# Reading a greasy groove with charged edges: substitutions in a helical minibinder

How does a small protein hold on to a surface that is oily in the middle and charged around the rim? Greasy side chains want to be buried against other greasy side chains, while charged ones want an opposite charge or water. A binder for such a site has to satisfy both, often with neighbouring residues on one helix.

The target here is a DUF4168 domain-containing protein from Rufibacter. The binder is a 91-residue minibinder: an opening helix, a very acidic middle stretch, and a long final helix. Every structure and every binding outcome below is computed; none has been measured.

Target sequence: MIISLKNMGKSTFIAFFLFFSLWCSTGFAQKATPSERMADRLTQEMGAALNLPEGTLIQVKKYNRERLSKLMALSTQAHQLRPRDLELRVDEVEQHYNQRMFSLLNAQQYIQYKRFRENRVEFTRPSQALASAMGRLN

Starting binder sequence: MSLSELLYQLQIQESYLMAKKRRLLRRRRALNGDDDEEEEDEEDEEDEEEYEEEEEEDEDESEEEIEEKIRFVRAQLRIVRALISMAKDAL

The two are predicted to dock like this:
Amino acid sequence: MIISLKNMGKSTFIAFFLFFSLWCSTGFAQKATPSERMADRLTQEMGAALNLPEGTLIQVKKYNRERLSKLMALSTQAHQLRPRDLELRVDEVEQHYNQRMFSLLNAQQYIQYKRFRENRVEFTRPSQALASAMGRLN
Amino acid sequence: MSLSELLYQLQIQESYLMAKKRRLLRRRRALNGDDDEEEEDEEDEEDEEEYEEEEEEDEDESEEEIEEKIRFVRAQLRIVRALISMAKDAL
Repeated sequence: MIISLKNMGKSTFIAFFLFFSLWCSTGFAQKATPSERMADRLTQEMGAALNLPEGTLIQVKKYNRERLSKLMALSTQAHQLRPRDLELRVDEVEQHYNQRMFSLLNAQQYIQYKRFRENRVEFTRPSQALASAMGRLN
Repeated sequence: MSLSELLYQLQIQESYLMAKKRRLLRRRRALNGDDDEEEEDEEDEEDEEEYEEEEEEDEDESEEEIEEKIRFVRAQLRIVRALISMAKDAL
């Protein structure tokens, strides 16, 4: 009766994704959803790291919420899409977000934004973090 | 659900997807005439359970089909890793 990890097949994988998506993307009838809290906290970290003024932070908050909402929606749809379609849609979300950030930030802020993203997204893998710590990738 | 619980679930999903990607890369190498090597992408220090159904090897699987499956897993990983990164920042 222990099926949680022993026989994770395609249908178990889909059920796991649906459970995850339901928890992440649907609101709780409360005003702030978990995804909105994540996006807002990311905005605060970005504002501190890039020294952004309040007017810029308002727009970054909007863009972060949009990006997160779209990524979560794609996560719920992933198993229903062809691989090329999923890849294209992820690319579209990321490109749209980067374009908005490029238009919003000045050149210095944009360079810091790219560094901020590389340190958070690209190095979340254990092997990548270990390689960076050993100085191999740099 | 708390952010910590969300992060935990995301990390489980990332682990699953990474294992899948590694198997696909191994199959692609085998199709290219290199079937005796298996010391790549060794970030998988946890394969303690055998995925009986996770190894869906197609008898008619071409390199093109494997490439599409790799593309799919990579796209899923991009999503999951972005979510993990945001969840870690929010903690």

In the starting model, the binder's first helix lies along a row of target aromatics, with Leu6 and Leu10 against Phe20 and Gln9 against Phe16. Its final helix covers a second patch: Phe72 meets target Ala78, Pro83 and Leu86, and Ile79 meets Leu71, Leu74 and Val90. Charged pairs sit around these, such as binder Arg71 with target Glu87 and binder Arg78 with target Asp91.

Each variant below carries one substitution and is compared with the best design so far. Try answering each question before reading on.

## Glu68Arg

Q: How would you describe the impact of Glu68Arg, near the start of the binder's final helix, on binding?

A: Negative, most likely, and by a large margin; the starting design stays in place. Glu68 only grazes target Pro83, so little contact is at stake. With arginine there, the model does not settle on a dependable arrangement, so there are no new contacts to interpret. The substitution reverses the side chain's charge, which may be part of the trouble, but the contacts cannot confirm it.

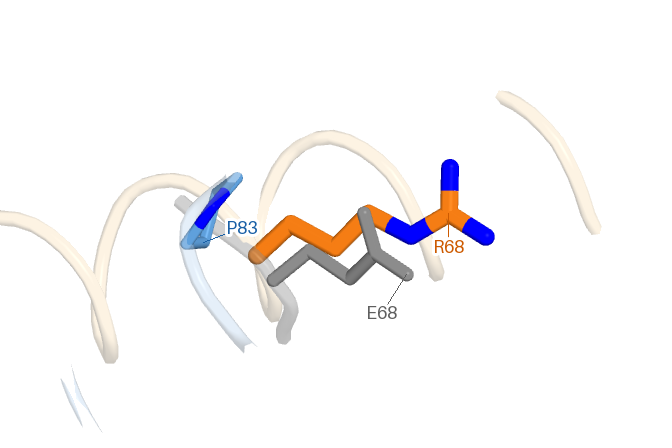
Close-up of Glu68Arg laid onto the earlier design's pose, with the old side chain gray, the new one orange and target Pro83 blue. In every panel, a dashed line is a polar contact in that particular model; a bond that most other predictions lack is treated as absent in the text.

## Leu3Ile

Q: Is the Leu3Ile variant, changed near the start of the first helix, expected to keep, gain or lose binding to the target?

A: Likely to gain binding, and the predicted gain is large. This variant becomes the best design so far. Leu3 rests against target Met38, and Ile3 touches that same methionine only lightly. Both side chains are greasy and of the same size, differing only in where they branch. The listed contacts therefore do not explain the improvement.

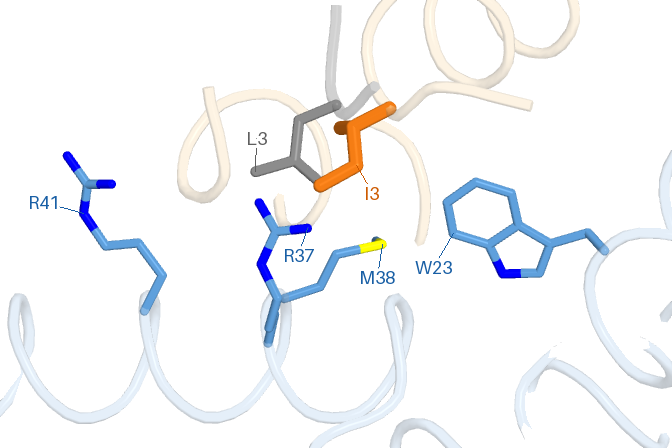
Close-up of Leu3Ile, with target Trp23, Arg37, Met38 and Arg41.

## Asp89Ile

Q: Thinking about Asp89Ile, close to the end of the final helix. Worth it?

A: Probably, yes. A gain in binding is predicted, and Asp89Ile is carried forward together with Ile3. Asp89 forms a salt bridge with target Arg120, but it also sits near Glu45, another negative charge. Ile89 gives up the salt bridge and lies against Leu42, Glu45, Phe116 and Arg120. Removing the repulsion while adding greasy contact is a plausible reason.

The pose shifts too. The backbone hydrogen bond to target Arg41 passes from residue 89 to Ala90, and binder Arg81 loses its contact with Glu122.

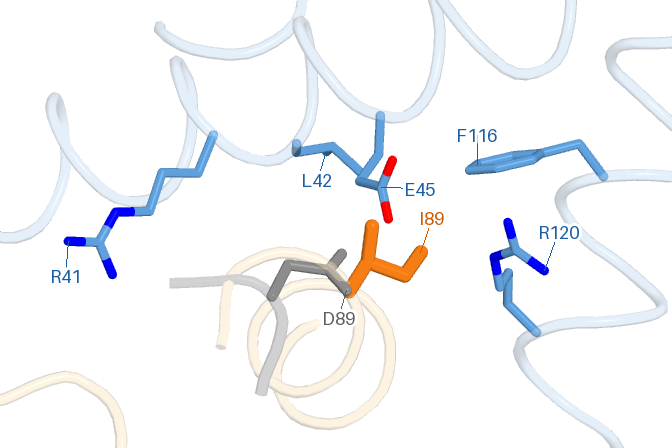
Close-up of Asp89Ile, with target Arg41, Leu42, Glu45, Phe116 and Arg120.

## Ala75Thr

Q: Is Ala75Thr, in the middle of the final helix, an upgrade over the best design so far for binding?

A: No, it's a sideways move by prediction, and the best design is unchanged. Alanine and threonine both rest against target Leu86 and Glu87. The pose moves a little, and contacts drop away elsewhere: Ile3 with Met38, Arg78 with Val90, and Ile89 with Arg120. Threonine is only modestly larger than alanine, which may be why the site accepts it.

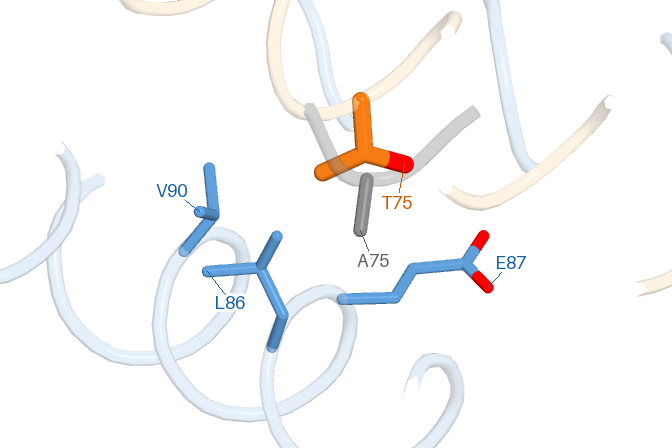
Close-up of Ala75Thr, with target Leu86, Glu87 and Val90.

## Ala82Thr

Q: True or false: the Ala82Thr variant, altered further along the same helix, would outperform the best design so far in binding the target.

A: False, it would underperform, according to the prediction. Alanine stays at position 82. Ala82 lightly meets target Arg67 and Leu71, whereas Thr82 presses more fully against Leu71. More contact does not bring a better result here. The extra size and polarity may suit this spot poorly, though the contacts alone do not show why. The pose also shifts.

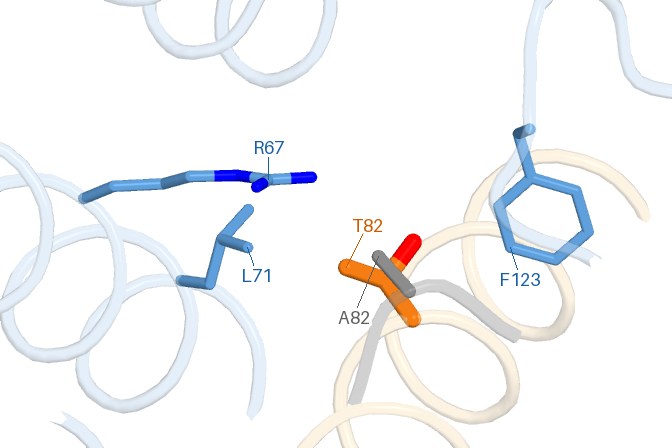
Close-up of Ala82Thr, with target Arg67, Leu71 and Phe123.

## Arg71Leu

Q: Would Arg71Leu, early in the final helix, make the binder better?

A: Probably not; it looks unchanged, so the best design keeps its arginine. Arg71 touches target Pro83 and Glu87 and forms a salt bridge with Glu87. Leu71 cannot form that bridge, but it reaches Pro83, Arg84 and Glu87. Greasy contact may make up for the lost charge pairing. The binder's Leu91 also gains a backbone hydrogen bond to target Arg41.

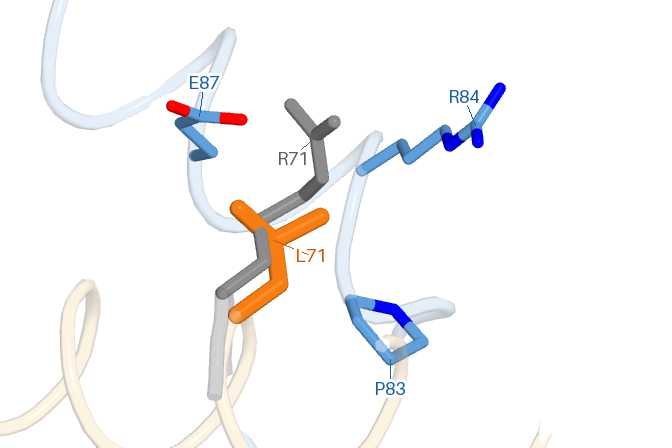
Close-up of Arg71Leu, with target Pro83, Arg84 and Glu87.

## Ser85Met

Q: How would you describe the impact of Ser85Met, toward the end of the final helix, on binding?

A: Negligible, most likely; the best design does not change. Ser85 has slight contact with target Arg120 and Val121. The longer, greasier methionine settles against Val121. That is a sensible chemical match, yet it brings no predicted benefit, perhaps because a single added contact counts for little here.

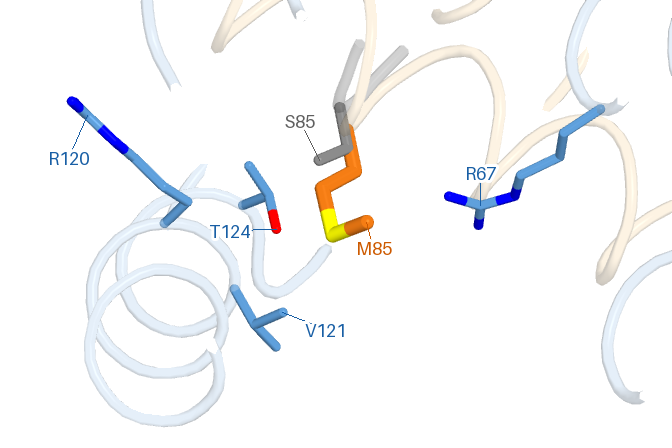
Close-up of Ser85Met, with target Arg67, Arg120, Val121 and Thr124.

## Leu83Met

Q: Is the Leu83Met variant, with its change on the inner face of the final helix, expected to keep, gain or lose binding?

A: Likely to keep it, with no predicted advantage, so leucine remains. Leu83 lies against target Phe20 and Met72. In a shifted pose, Met83 rests on Leu68 instead. Both residues are greasy and similar in size, which may be why one can stand in for the other.

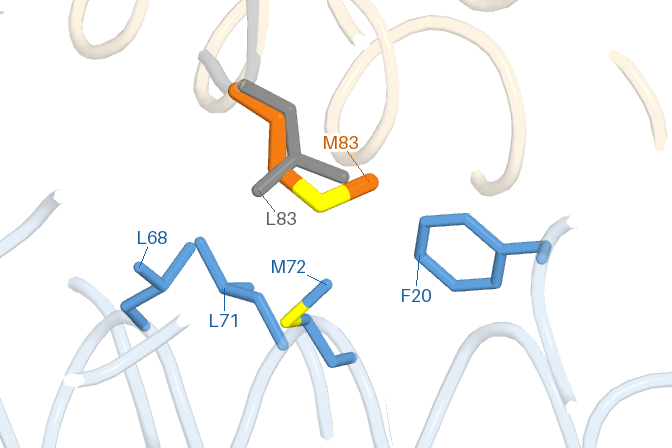
Close-up of Leu83Met, with target Phe20, Leu68, Leu71 and Met72.

## Gln11Tyr

Q: Thinking about Gln11Tyr in the first helix. Worth it?

A: Not for binding; no change is expected, and the best design stands. Neither glutamine nor tyrosine keeps a steady contact with the target at this position. A new backbone hydrogen bond appears between binder Leu91 and target Arg41, but it comes with no predicted gain. An aromatic ring has little to offer where it meets no partner.

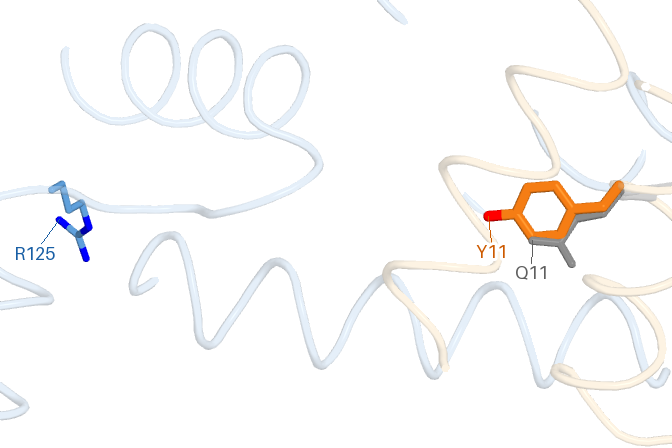
Close-up of Gln11Tyr, with target Arg125.

## Ser15Val

Q: Is Ser15Val, further down the first helix, an upgrade over the best design so far for binding?

A: No, it's a sideways move in the prediction, and serine is retained. Both the polar serine and the greasy valine lack steady contact with the target. With no partner on the other side, the swap in polarity probably has little effect on the interface.

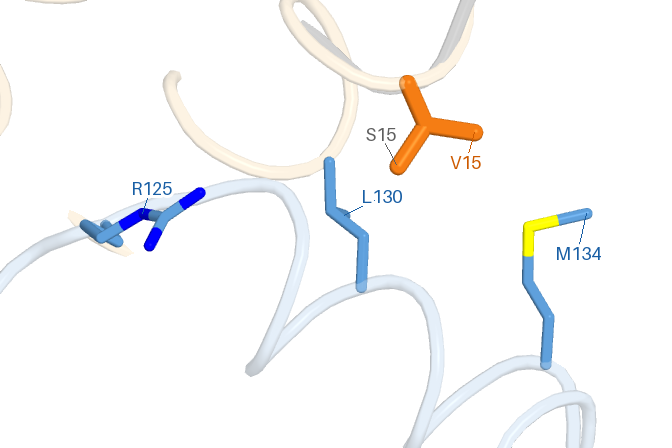
Close-up of Ser15Val, with target Arg125, Leu130 and Met134.

## Leu6Gln

Q: True or false: the Leu6Gln variant, changed in the first helix, would outperform the best design so far in binding the target.

A: False, the two would tie, as far as the model can tell. Leu6 is not replaced. It nestles among target Phe20, Trp23, Met38 and Met72, while the polar Gln6 keeps only Met38. Such a loss of greasy contact might be expected to cost binding, so the tie is surprising. The pose shifts, and Leu91 gains a backbone hydrogen bond to target Arg41, but whether these compensate is unclear.

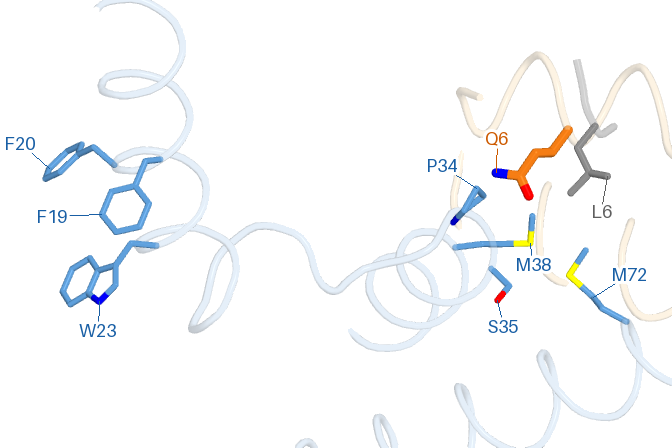
Close-up of Leu6Gln, with target Phe19, Phe20, Trp23, Pro34, Ser35, Met38 and Met72.

## Gln9Met

Q: Would Gln9Met, also in the first helix, make the binder better?

A: Probably not; it looks unchanged, and glutamine stays. Gln9 rests on target Phe16, and Met9 turns to Phe19 instead. One aromatic partner is exchanged for another, which may explain the even result. Elsewhere, the side chain of binder Lys88 gains a hydrogen bond to the backbone of target Phe123.

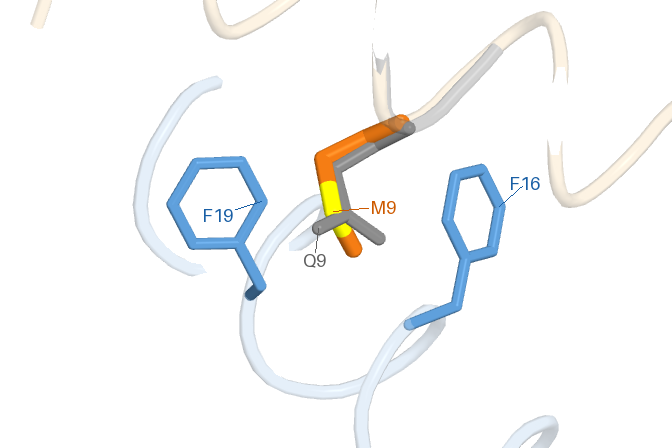
Close-up of Gln9Met, with target Phe16 and Phe19.

## Glu68Pro

Q: How would you describe the impact of Glu68Pro, a second substitution at this position, on binding?

A: Negligible, most likely, so Glu68 remains. In the current best design Glu68 rests against target Pro83, and Pro68 makes only faint contact with it. Ala90 picks up contact with Leu42, and Leu91 a backbone hydrogen bond to Arg41. Since an uncharged residue is tolerated here, losing glutamate's negative charge is unlikely to explain the poor forecast for Glu68Arg. Arginine's own charge or size is a likelier suspect.

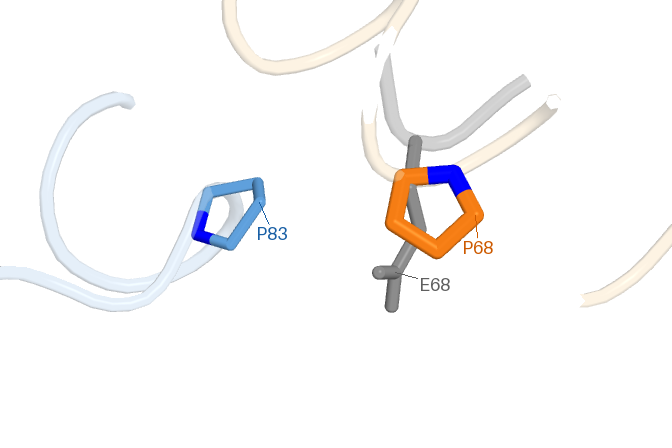
Close-up of Glu68Pro, with target Pro83.

## Arg71Tyr

Q: Is the Arg71Tyr variant, back at a position already tried with leucine, expected to keep, gain or lose binding?

A: Likely to lose binding, and the predicted drop is large. The best design keeps Arg71. Tyr71 touches target Arg84 and Glu87 but gives up both the salt bridge with Glu87 and the contact with Pro83. Leu71 also lacks the salt bridge and yet holds level, so that loss alone does not account for the result. Tyrosine's bulky ring may simply fit badly.

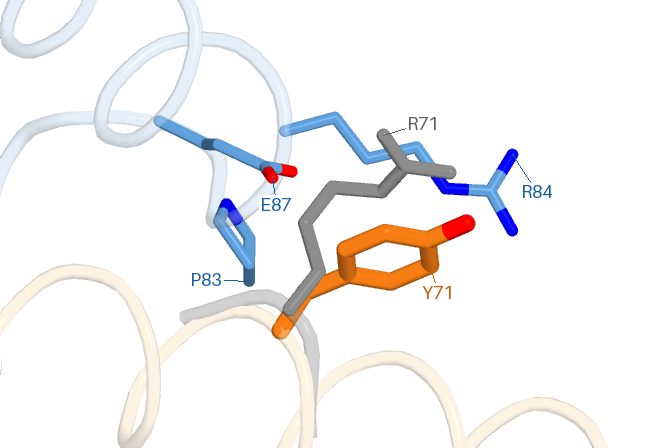
Close-up of Arg71Tyr, with target Pro83, Arg84 and Glu87.

## Glu55Asp

Q: Thinking about Glu55Asp, in the binder's acidic loop. Worth it?

A: Not for binding; no change is expected, and Glu55 stays. Glutamate comes only marginally close to target Lys10, and the shorter aspartate has no steady contact at all. Ile3 also loses its contact with target Arg41. The negative charge is kept, and so little contact was present that its loss probably matters little.

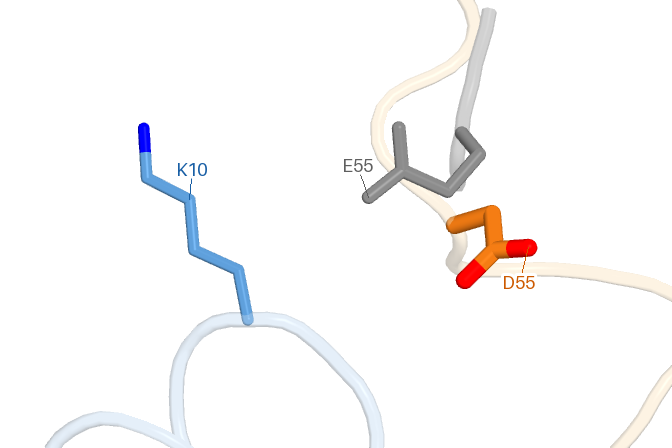
Close-up of Glu55Asp, with target Lys10.

## Arg78Lys

Q: Is Arg78Lys, in the final helix, an upgrade over the best design so far for binding?

A: No, it's a sideways move, by prediction, and arginine is kept. Both residues rest against target Val90 and form a salt bridge with Asp91. Since each carries a positive charge on a long side chain, the even result fits the preserved contacts.

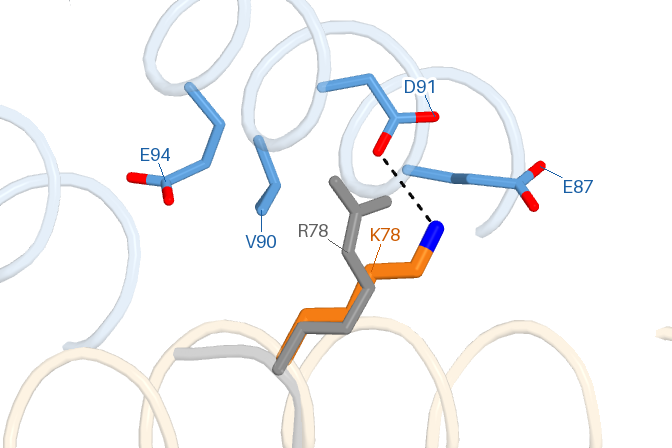
Close-up of Arg78Lys, with target Glu87, Val90, Asp91 and Glu94.

## Glu56Ala

Q: True or false: the Glu56Ala variant, changed in the acidic loop, would outperform the best design so far in binding the target.

A: False, the two are predicted to tie, and glutamate remains. Position 56 has no steady contact with the target before or after the substitution. Removing one negative charge from a stretch so rich in them probably alters little.

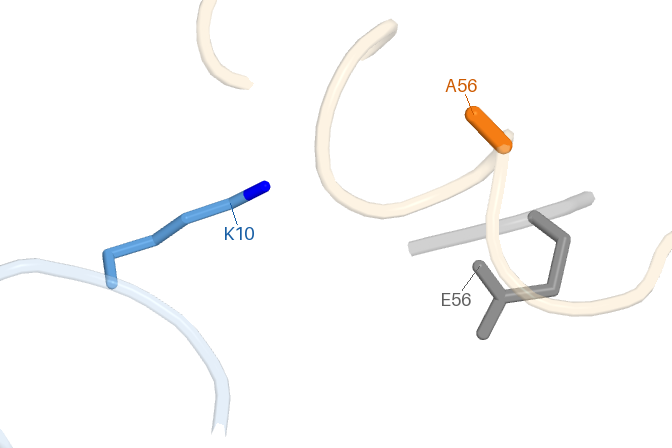
Close-up of Glu56Ala, with target Lys10.

## Met86Tyr

Q: Would Met86Tyr, near the end of the final helix, make the binder better?

A: Probably not; it looks much worse, so methionine stays. Met86 lies against target Leu42, Arg67 and Leu68. Tyr86 touches Met38, Ala39, Leu42, Leu68 and Glu122, and adds a hydrogen bond to Arg67. On paper that is a richer set of contacts.

The pose shifts, however. Ile89 loses Phe116 while gaining Arg41, Ile3 loses Arg41, and Ala90 loses its backbone hydrogen bond to Arg41. Tyrosine's rigid bulk may disturb the neighbouring fit.

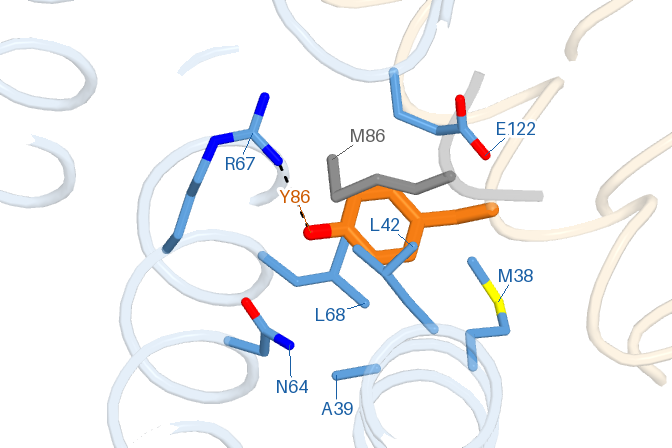
Close-up of Met86Tyr, with target Met38, Ala39, Leu42, Asn64, Arg67, Leu68 and Glu122.

## The design that remains

The overall best design carries two substitutions, Leu3Ile and Asp89Ile, and is predicted to bind far better than the starting one.

Final binder sequence: MSISELLYQLQIQESYLMAKKRRLLRRRRALNGDDDEEEEDEEDEEDEEEYEEEEEEDEDESEEEIEEKIRFVRAQLRIVRALISMAKIAL

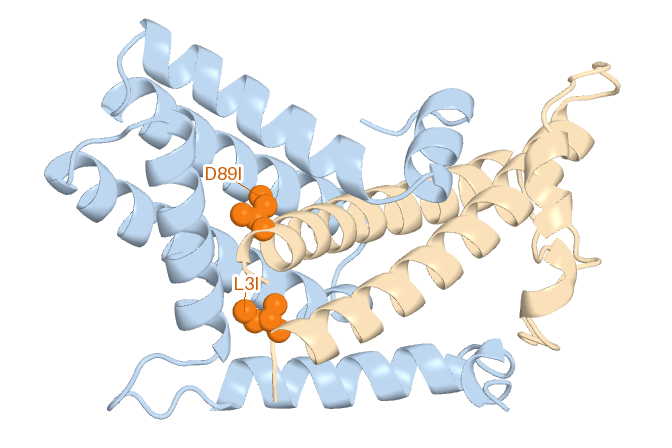
The whole final complex, with the target pale blue, the binder pale orange and the side chains that differ from the start shown as orange spheres.

## What this target wants from a binder

The predictions favor greasy side chains at the two changed positions. Ile89 suits a patch formed by target Leu42, Phe116 and the flanks of Glu45 and Arg120, where an aspartate sits uncomfortably near Glu45. Ile3 is strongly favored over leucine, although the contacts do not say why.

Along the final helix, fit seems to matter as much as the amount of contact. Methionine is much preferred to tyrosine at position 86, and alanine to threonine at 82, even though both replacements add contact. Position 83 accepts leucine or methionine, and position 75 accepts alanine or threonine. Phe72 and Ile79 fill greasy parts of the interface, but no substitution tests them.

Charge needs equal care. Position 78 works with either arginine or lysine facing target Asp91. Position 71 accepts arginine or leucine but not, by prediction, tyrosine. Position 68 tolerates glutamate or proline, while arginine is best avoided.

The first helix looks more forgiving at positions 6 and 9, where polar and greasy residues come out level against the target's aromatic row. Positions 11, 15 and 56 have no steady contact with the target, and the single changes tried there offer no predicted gain. Effort is better spent where the binder meets the target, checking that each new side chain fits without disturbing its neighbours.